# Mutating a nanobody against a Pectobacterium type IV pilus protein

The target was a type IV pilus protein from Pectobacterium, or possibly one domain of it, and the binder was a 116-residue nanobody. Residues are numbered sequentially along each chain, not by an antibody scheme.

Target sequence: MANMLLLITAILLAYFPGNSVAQGKSPAKYTVQPWVACINAASVKYFIDTLLIEAVMEQESSFNPHAVNRSNSDGSADYGLMMVNSGNIPKLIREGIISTEQDLLDKPCLNIQIGTRLLASHFQVCGITWNCLGSYNAGFGDKRHRLRENYADIIWKRYERLLRERRGIVLK

Starting nanobody: QLQLVESGGGLVQAGGSMRLSCAASGSGLDYNKGWHRQAPGKQRELVAAIGDDDKGYDDSVKGRFTISRDNTKNTVYLQMNSLKVEDTAVYYCARRKEDLIMNIYWGQGTQVTVSS

Predicted complex (target, then binder):
């Protein structure tokens, strides 16, 4: 319960548009290639498809391991490739997974592991559905249904493109 | 329709070994392949998974369990060595299907019981 509540709160706080602004203006060109091995490792660790992890990462940071959003209205921040919300930090420190929030930027593959674990924990709470994936951005609040659907639609579009390009699959 | 059939479970003494098999039949490609387990009174947990180039294990089984596959038989295996009483659970084979990545297809489960 406490872990799920902390994850819920953190993800609710990360849904504002600041995520897209933070990575979209970087002059450096970022790609997924440096992270493929870490995405594969997270995929088998948490049983989440590699292209779903990639789609979320593209949306969250445009593959910028140094992405930061400090514009959330509640004062929280989002960090790194998977834009892990600062609301998760107390629990991550208690678990010994990170020492400070800077680790979320300095250790990109750890960021991927943490973000993928958070996504898996959301599916545990509300089921393995596209609606539930939207909670990664918008959380579980009753009044957030439209925000969850909007995020899910964005991720679905990225995922559908990746399926076509990488696996030759056209969704029906 | 993708169908998964587990085999190989049963009773084993602590310290012993057992191999589980999961044969798949039906149409479609699948992407995540793995084994989960559920002990009495606990939530189902991922034990091991295999991707194209990687294998992943829960920390409690790492070094003792090995996941492998034979793509010509569409079969995934779990070799379990140095078994402990706490490994007692129902073991489920699991796979995701290509066009519905949110759907996990589960086998019926096979009981593994480790006696002291």
């Amino acid at each position: 319960m406490a872990n799920m509540l902390l994850l819920i709160t953190a993800i609710l706080l990360a849904y504002f548009p600041g995520n897209s602004v933070a990575q979209g203006k970087s002059p450096a060109k970022y790609t997924v290639q440096p992270w493929v091995a870490c995405i594969n490792a997270a995929s088998v660790k948490y049983f989440i498809d590699t292209l779903l992890i990639e789609a979320v990462m593209e949306q969250e940071s445009s593959f910028n391991p140094h992405a930061v959003n400090r514009s959330n209205s509640d004062g929280s921040a989002d960090y790194g490739l998977m834009m892990v919300n600062s609301g998760n930090i107390p629990k991550l420190i208690r678990e010994g997974i990170i020492s400070t929030e800077q680790d979320l930027l300095d250790k990109p593959c750890l960021n991927i592991q943490i973000g993928t674990r958070l996504l898996a924990s959301h599916f545990q709470v509300c089921g393995i559905t596209w609606n539930c994936l939207g909670s990664y951005n918008a959380g579980f609040g009753d009044k957030r249904h439209r925000l969850r659907e909007n995020y899910a639609d964005i991720i679905w579009k990225r995922y559908e493109r990746l399926l076509r390009e990488r696996r030759g699959i056209v969704l029906k | 329709q993708l169908q998964l059939v587990e085999s190989g479970g049963g009773l084993v003494q602590a310290g012993g070994s057992m191999r589980l098999s999961c044969a798949a039949s039906g149409s479609g490609l699948d992407y995540n392949k793995g084994w989960h387990r559920q002990a009495p009174g606990k939530q189902r947990e991922l034990v091991a998974a295999i991707g194209d180039d990687d294998k992943g294990y829960d920390d409690s089984v790492k070094g003792r369990f090995t996941i492998s596959r034979d793509n010509t038989k569409n079969t995934v295996y779990l070799q379990m060595n140095s078994l402990k009483v706490e490994d007692t659970a129902v073991y489920y084979c699991a796979r995701r299907k290509e066009d519905l990545i949110m759907n996990i297809y589960w086998g019926q489960g096979t009981q593994v019981t480790v006696s002291s």

The site on the target combined helices and loops. One stretch ran from Asn40 to Leu52 and included Val44, Phe47 and Asp49. A largely hydrophobic group comprised Phe123, Ile128, Thr129, Trp130 and Leu133, and the C-terminal region supplied residues such as Tyr159, Arg167 and Ile169.

All structures and binding outcomes described here were computed, not measured. Each step mutated the best design so far, called the reference, and was compared with it.

## 1. Arg96→Met/Ile104→Met

In the binder's CDR3, Arg96 lay against target Phe47 and hydrogen-bonded to its backbone, while Ile104 touched target Phe47 and Ile128. The double mutant was predicted to bind worse and was dropped. It could not be placed reliably on the target. Methionine cannot donate arginine's side-chain hydrogen bond, which may have mattered, but either mutation could have been responsible.

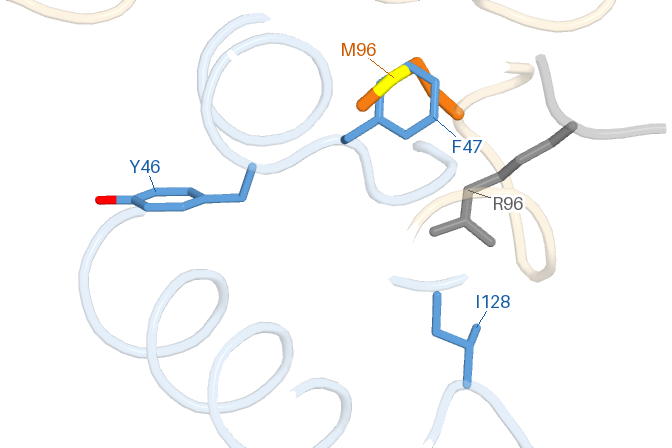
Arg96→Met overlaid on the reference pose near target Tyr46, Phe47 and Ile128, with the old side chain gray, the new one orange and target residues blue. Here and below, any dashes link polar atoms that lie close in one sampled model; the discussion ignores those that don't recur across predictions.

## 2. Tyr31→Met

Binder Tyr31, in CDR1, rested against target Arg167. Methionine brought a predicted loss, so tyrosine stayed. The variant's position on the target was uncertain. An aromatic ring can lie against arginine's flat, charged end, and a flexible methionine was probably a poor substitute.

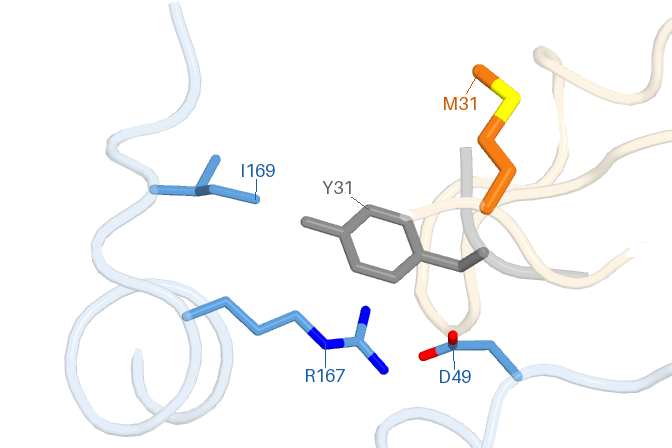
Tyr31→Met overlaid on the reference pose, with target Asp49, Arg167 and Ile169.

## 3. Tyr57→Asp/Arg95→Asn

Tyr57 in CDR2 only grazed target Lys45, as Arg95 in CDR3 did target Phe47. Replacing both gave a poorer predicted binder, which was discarded. No dependable complex emerged, and such marginal contacts did not explain the result.

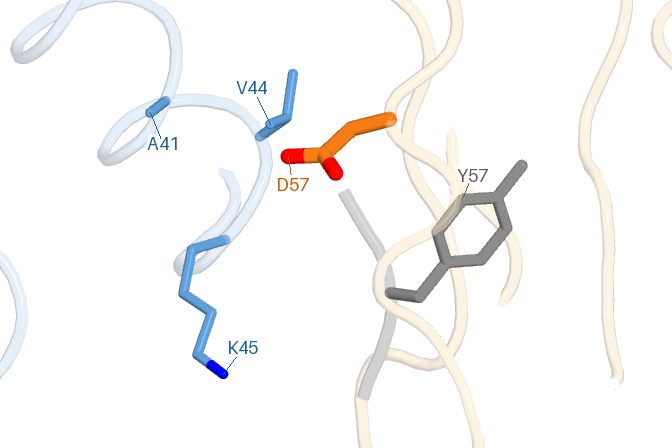
Tyr57→Asp overlaid on the reference pose, with target Ala41, Val44 and Lys45.

## 4. Asp54→Asn

Asp54 in CDR2 touched target Asn40 and Val44 and hydrogen-bonded to the backbone of target Ala41. Predicted binding was reduced, and the reference stood. The new contacts could not be assigned with confidence. Asparagine is nearly the same shape as aspartate, which suggests that the charge or hydrogen-bonding pattern mattered.

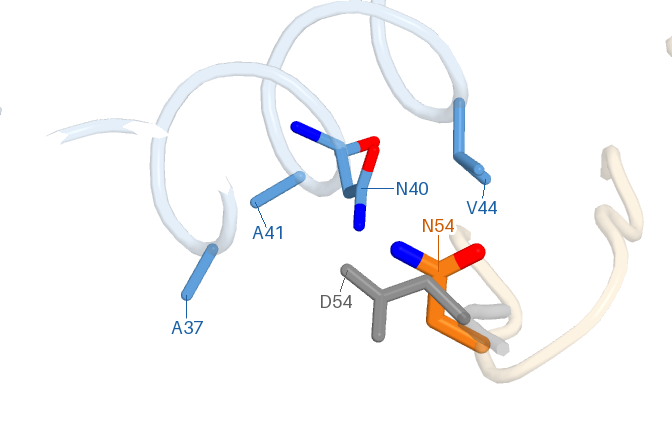
Asp54→Asn beside target Ala37, Asn40, Ala41 and Val44.

## 5. Lys33→Met

Lys33 in CDR1 made only glancing contact with target Phe47. The mutation was expected to hurt and was not kept. The variant had no well-defined binding mode, and lysine's faint contact offered little explanation.

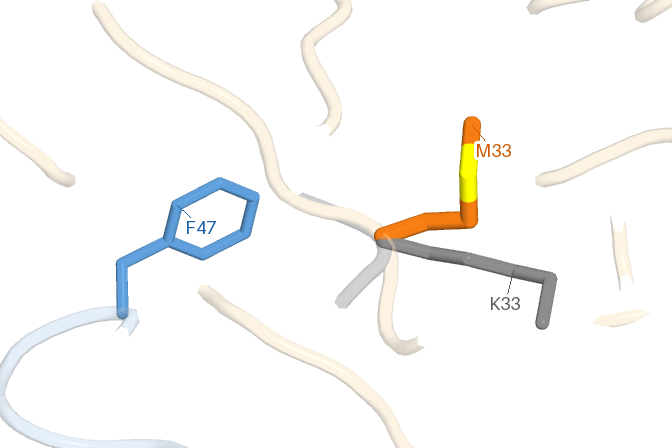
Lys33→Met overlaid on the reference pose near target Phe47.

## 6. Asp30→Asn/Gly56→Ala

Asp30 in CDR1 had no consistent contact with the target, and Gly56 in CDR2 just brushed target Val44. The pair produced a large predicted gain and became part of the reference.

Asn30 still had no regular partner, but Ala56 now sat against target Val44 and Lys45. Elsewhere, binder Asn32 gained a hydrogen bond to the backbone of target Ser43, binder Asp54 packed against target Ala41, and binder Glu98 made a backbone hydrogen bond with target Arg167. Binder Leu46 lost contact with target Tyr46. Alanine's methyl group may have filled a small gap and stiffened CDR2, but neither mutation was tested alone, so the credit belongs to the pair.

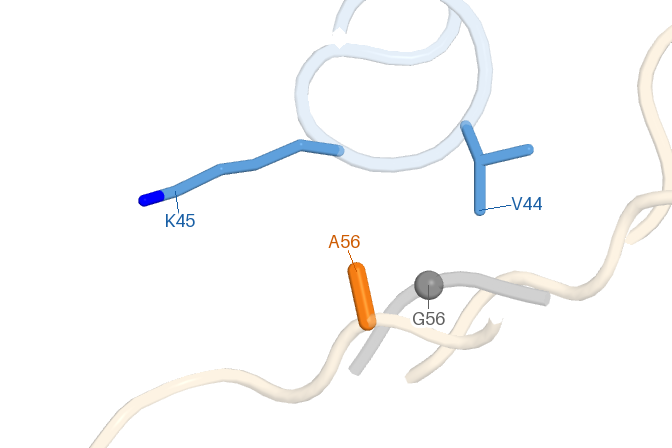
Gly56→Ala beside target Val44 and Lys45.

## 7. Ile101→Asp/Met102→Ile

In CDR3, Ile101 contacted target Asp49, Leu52, Trp130 and Tyr159, while Met102 nestled among target Leu52, Phe123, Ile128, Thr129, Trp130 and Leu133. The variant was predicted to bind far worse and was rejected. It yielded no trustworthy model of the complex. A carboxylate near hydrophobic groups and target Asp49 could have been costly, as could the change of shape at position 102.

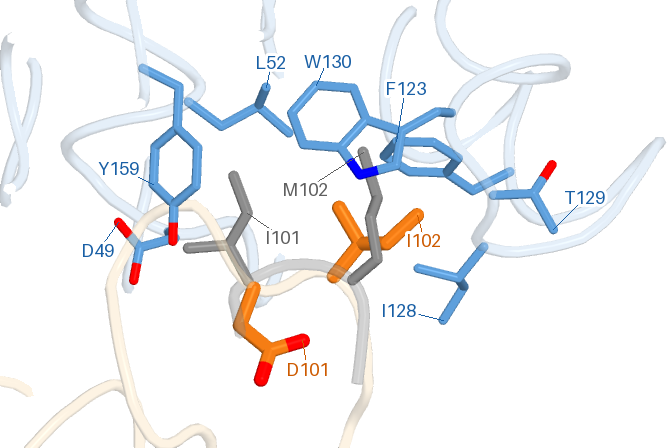
Ile101→Asp/Met102→Ile overlaid on the reference pose, with target Asp49, Leu52, Phe123, Ile128, Thr129, Trp130 and Tyr159.

## 8. Met102→Ile

This step changed only binder Met102, in the hydrophobic pocket around target Phe123 and Trp130. Predicted binding was sharply reduced, and methionine was retained. The variant could not be positioned with confidence. Isoleucine is also hydrophobic, but it is shorter and branches near the backbone, so it probably could not follow methionine's path into the pocket. Because this mutation sufficed for a large predicted loss, the effect of Ile101→Asp remained unknown.

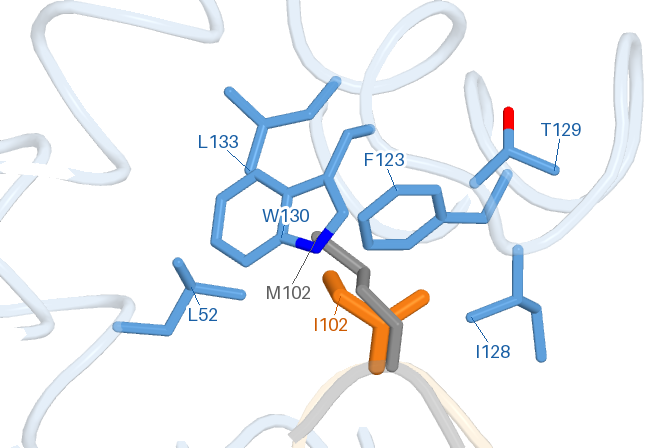
Met102→Ile among target Leu52, Phe123, Ile128, Thr129, Trp130 and Leu133.

## 9. Tyr31→Asp

Binder Tyr31 still leaned on target Arg167 in the reference. Aspartate made a much poorer predicted binder and was set aside. No reliable complex was obtained. An acid near an arginine might promise a salt bridge, but this result and step 2 both suggest that the ring's reach and flat surface were what counted.

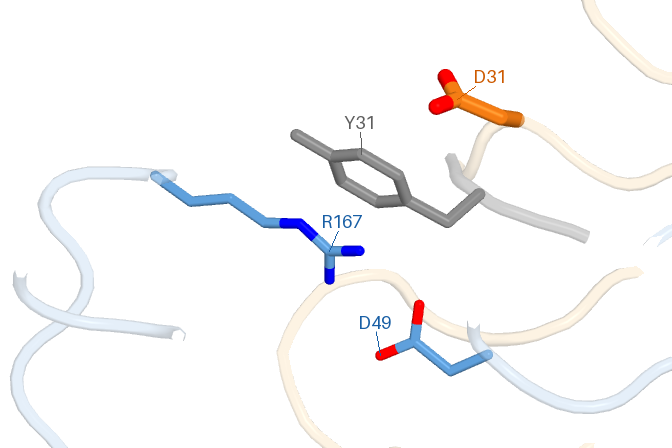
Tyr31→Asp near target Asp49 and Arg167.

## 10. Ala94→Phe

Ala94, at the base of CDR3, touched target Phe47. Phenylalanine was expected to hurt badly, and the reference was unchanged. Its own contacts were uncertain. Binder His36, Leu46 and Ala49 already crowded around target Phe47, so there was probably no room for another ring.

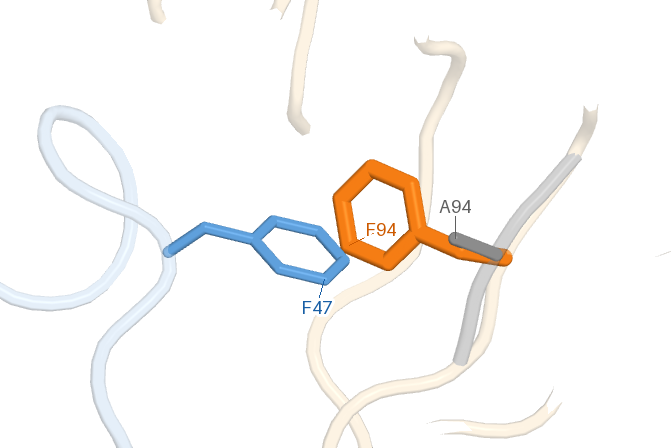
Ala94→Phe overlaid on the reference pose beside target Phe47.

## 11. Ile101→Pro

Binder Ile101 lay against target Asp49, Leu52, Trp130 and Tyr159. With proline, the nanobody was predicted to bind better and became the reference.

Pro101 kept those partners except Leu52. Binder Asn32 gained contact with target Ile48, and a backbone hydrogen bond with target Tyr159 passed from binder Asp99 to Glu98. Proline is nonpolar and restricts the backbone, so it may have held CDR3 in a suitable shape despite touching less of the target.

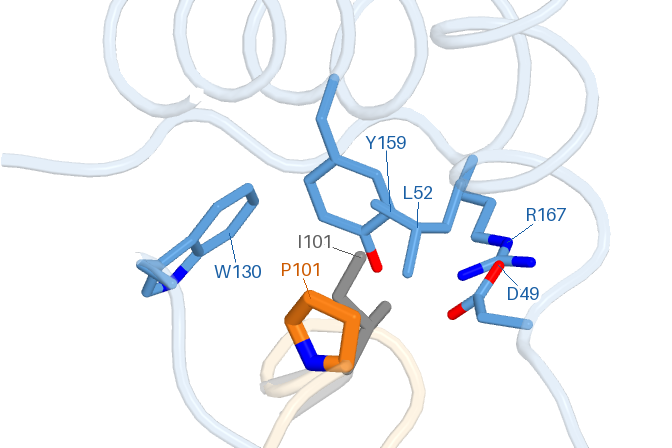
Ile101→Pro with target Asp49, Leu52, Trp130, Tyr159 and Arg167.

## 12. Lys33→Met

The mutation from step 5 was applied to the current reference, where binder Lys33 still only skimmed target Phe47. The result was a large predicted loss, and lysine stayed.

Met33 touched Phe47 just as lightly, but its neighbors changed. Binder Tyr31 lost target Arg167, and binder Asn32 traded packing against target Phe47 and Ile48 for Val44. Binder Leu46 and Arg96 picked up target Lys45 and Ile48, respectively. Lysine may therefore have acted indirectly, by keeping CDR1 in position.

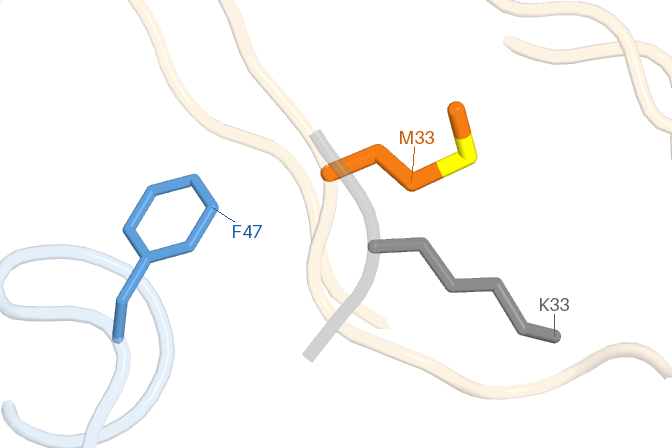
Lys33→Met near target Phe47.

## 13. Tyr31→Glu/Lys33→Met

Both mutations lay in CDR1, where Tyr31 met target Arg167 and Lys33 grazed target Phe47. Predicted binding was greatly reduced, and neither was kept.

Glu31 found no lasting contact, and Met33 remained at the edge of Phe47. Binder Asn32 again shifted from target Phe47 and Ile48 to Val44, and also lost its hydrogen bond to the backbone of target Asp49. Binder Arg96 gained contact with target Ile48 and Asp49. The pattern resembled Lys33→Met alone, so glutamate's share could not be judged.

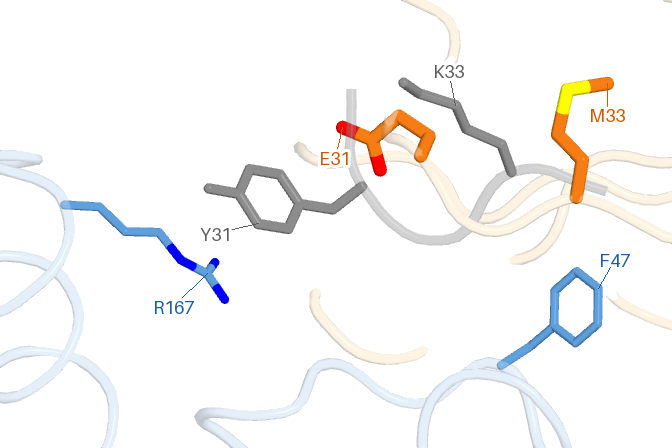
Tyr31→Glu/Lys33→Met with target Phe47 and Arg167.

## 14. Asp54→Tyr

Binder Asp54 now sat against target Ala41 and Val44. The tyrosine variant was predicted to bind much worse and was dropped. Tyr54 touched the same residues, while framework Leu46 exchanged target Phe47 for Lys45. These contacts hardly explained so large a change. Both tyrosine and asparagine removed the carboxylate, hinting that it mattered, although no salt bridge was seen.

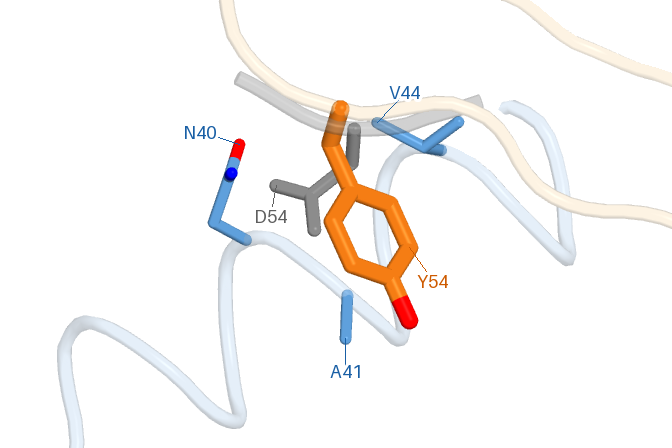
Asp54→Tyr beside target Asn40, Ala41 and Val44.

## 15. Leu100→Asp

Leu100 in CDR3 scarcely reached target Tyr159. Aspartate improved predicted binding and was carried forward. Asp100 was equally peripheral, but binder Pro101 gained contact with target Leu52, while binder Glu98 lost its backbone hydrogen bond with target Tyr159. A polar residue may have better suited this apparently exposed position and let the loop settle, though the contacts gave no firm explanation.

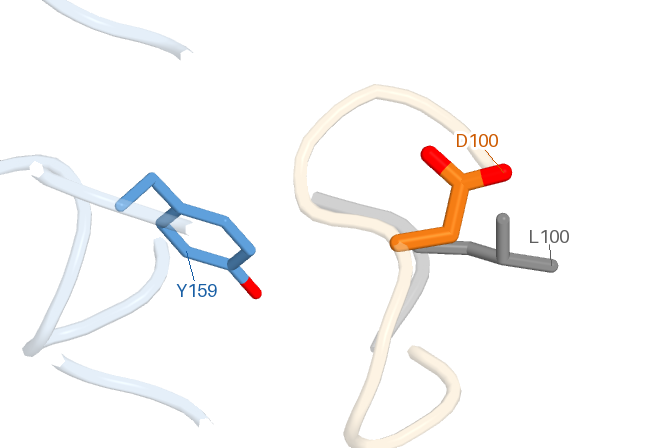
Leu100→Asp near target Tyr159.

## What this target wants from a binder

The best design carried Asp30→Asn/Gly56→Ala/Leu100→Asp/Ile101→Pro and was predicted to bind far better than the starting nanobody.

Final nanobody: QLQLVESGGGLVQAGGSMRLSCAASGSGLNYNKGWHRQAPGKQRELVAAIGDDDKAYDDSVKGRFTISRDNTKNTVYLQMNSLKVEDTAVYYCARRKEDDPMNIYWGQGTQVTVSS

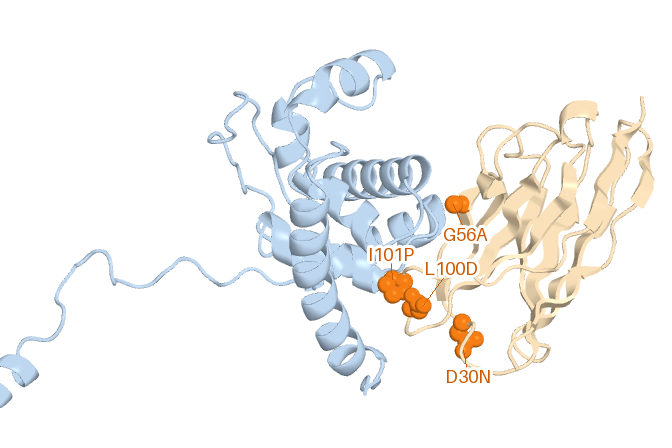
The final complex, with the target pale blue, the binder pale orange and the side chains that differ from the start as orange spheres.

The predictions favored a close fit around target Phe47, formed by binder Asn32, His36, Leu46, Ala49, Ile104 and a small Ala94, with Asn32 and Arg96 hydrogen-bonding to the target backbone. They also favored a long, unbranched Met102 in the pocket by target Trp130, an aromatic Tyr31 against target Arg167, and Asp54 beside target Ala41 and Val44. The predicted gains came from a rigid Pro101, a polar Asp100 at the rim, and Ala56 together with Asn30.

The predictions argued against bulk at binder position 94, branching at 102, and removing the ring at 31 or the carboxylate at 54. They also disfavored methionine in place of Lys33, a residue that hardly touched the target but appeared to support neighbors that did.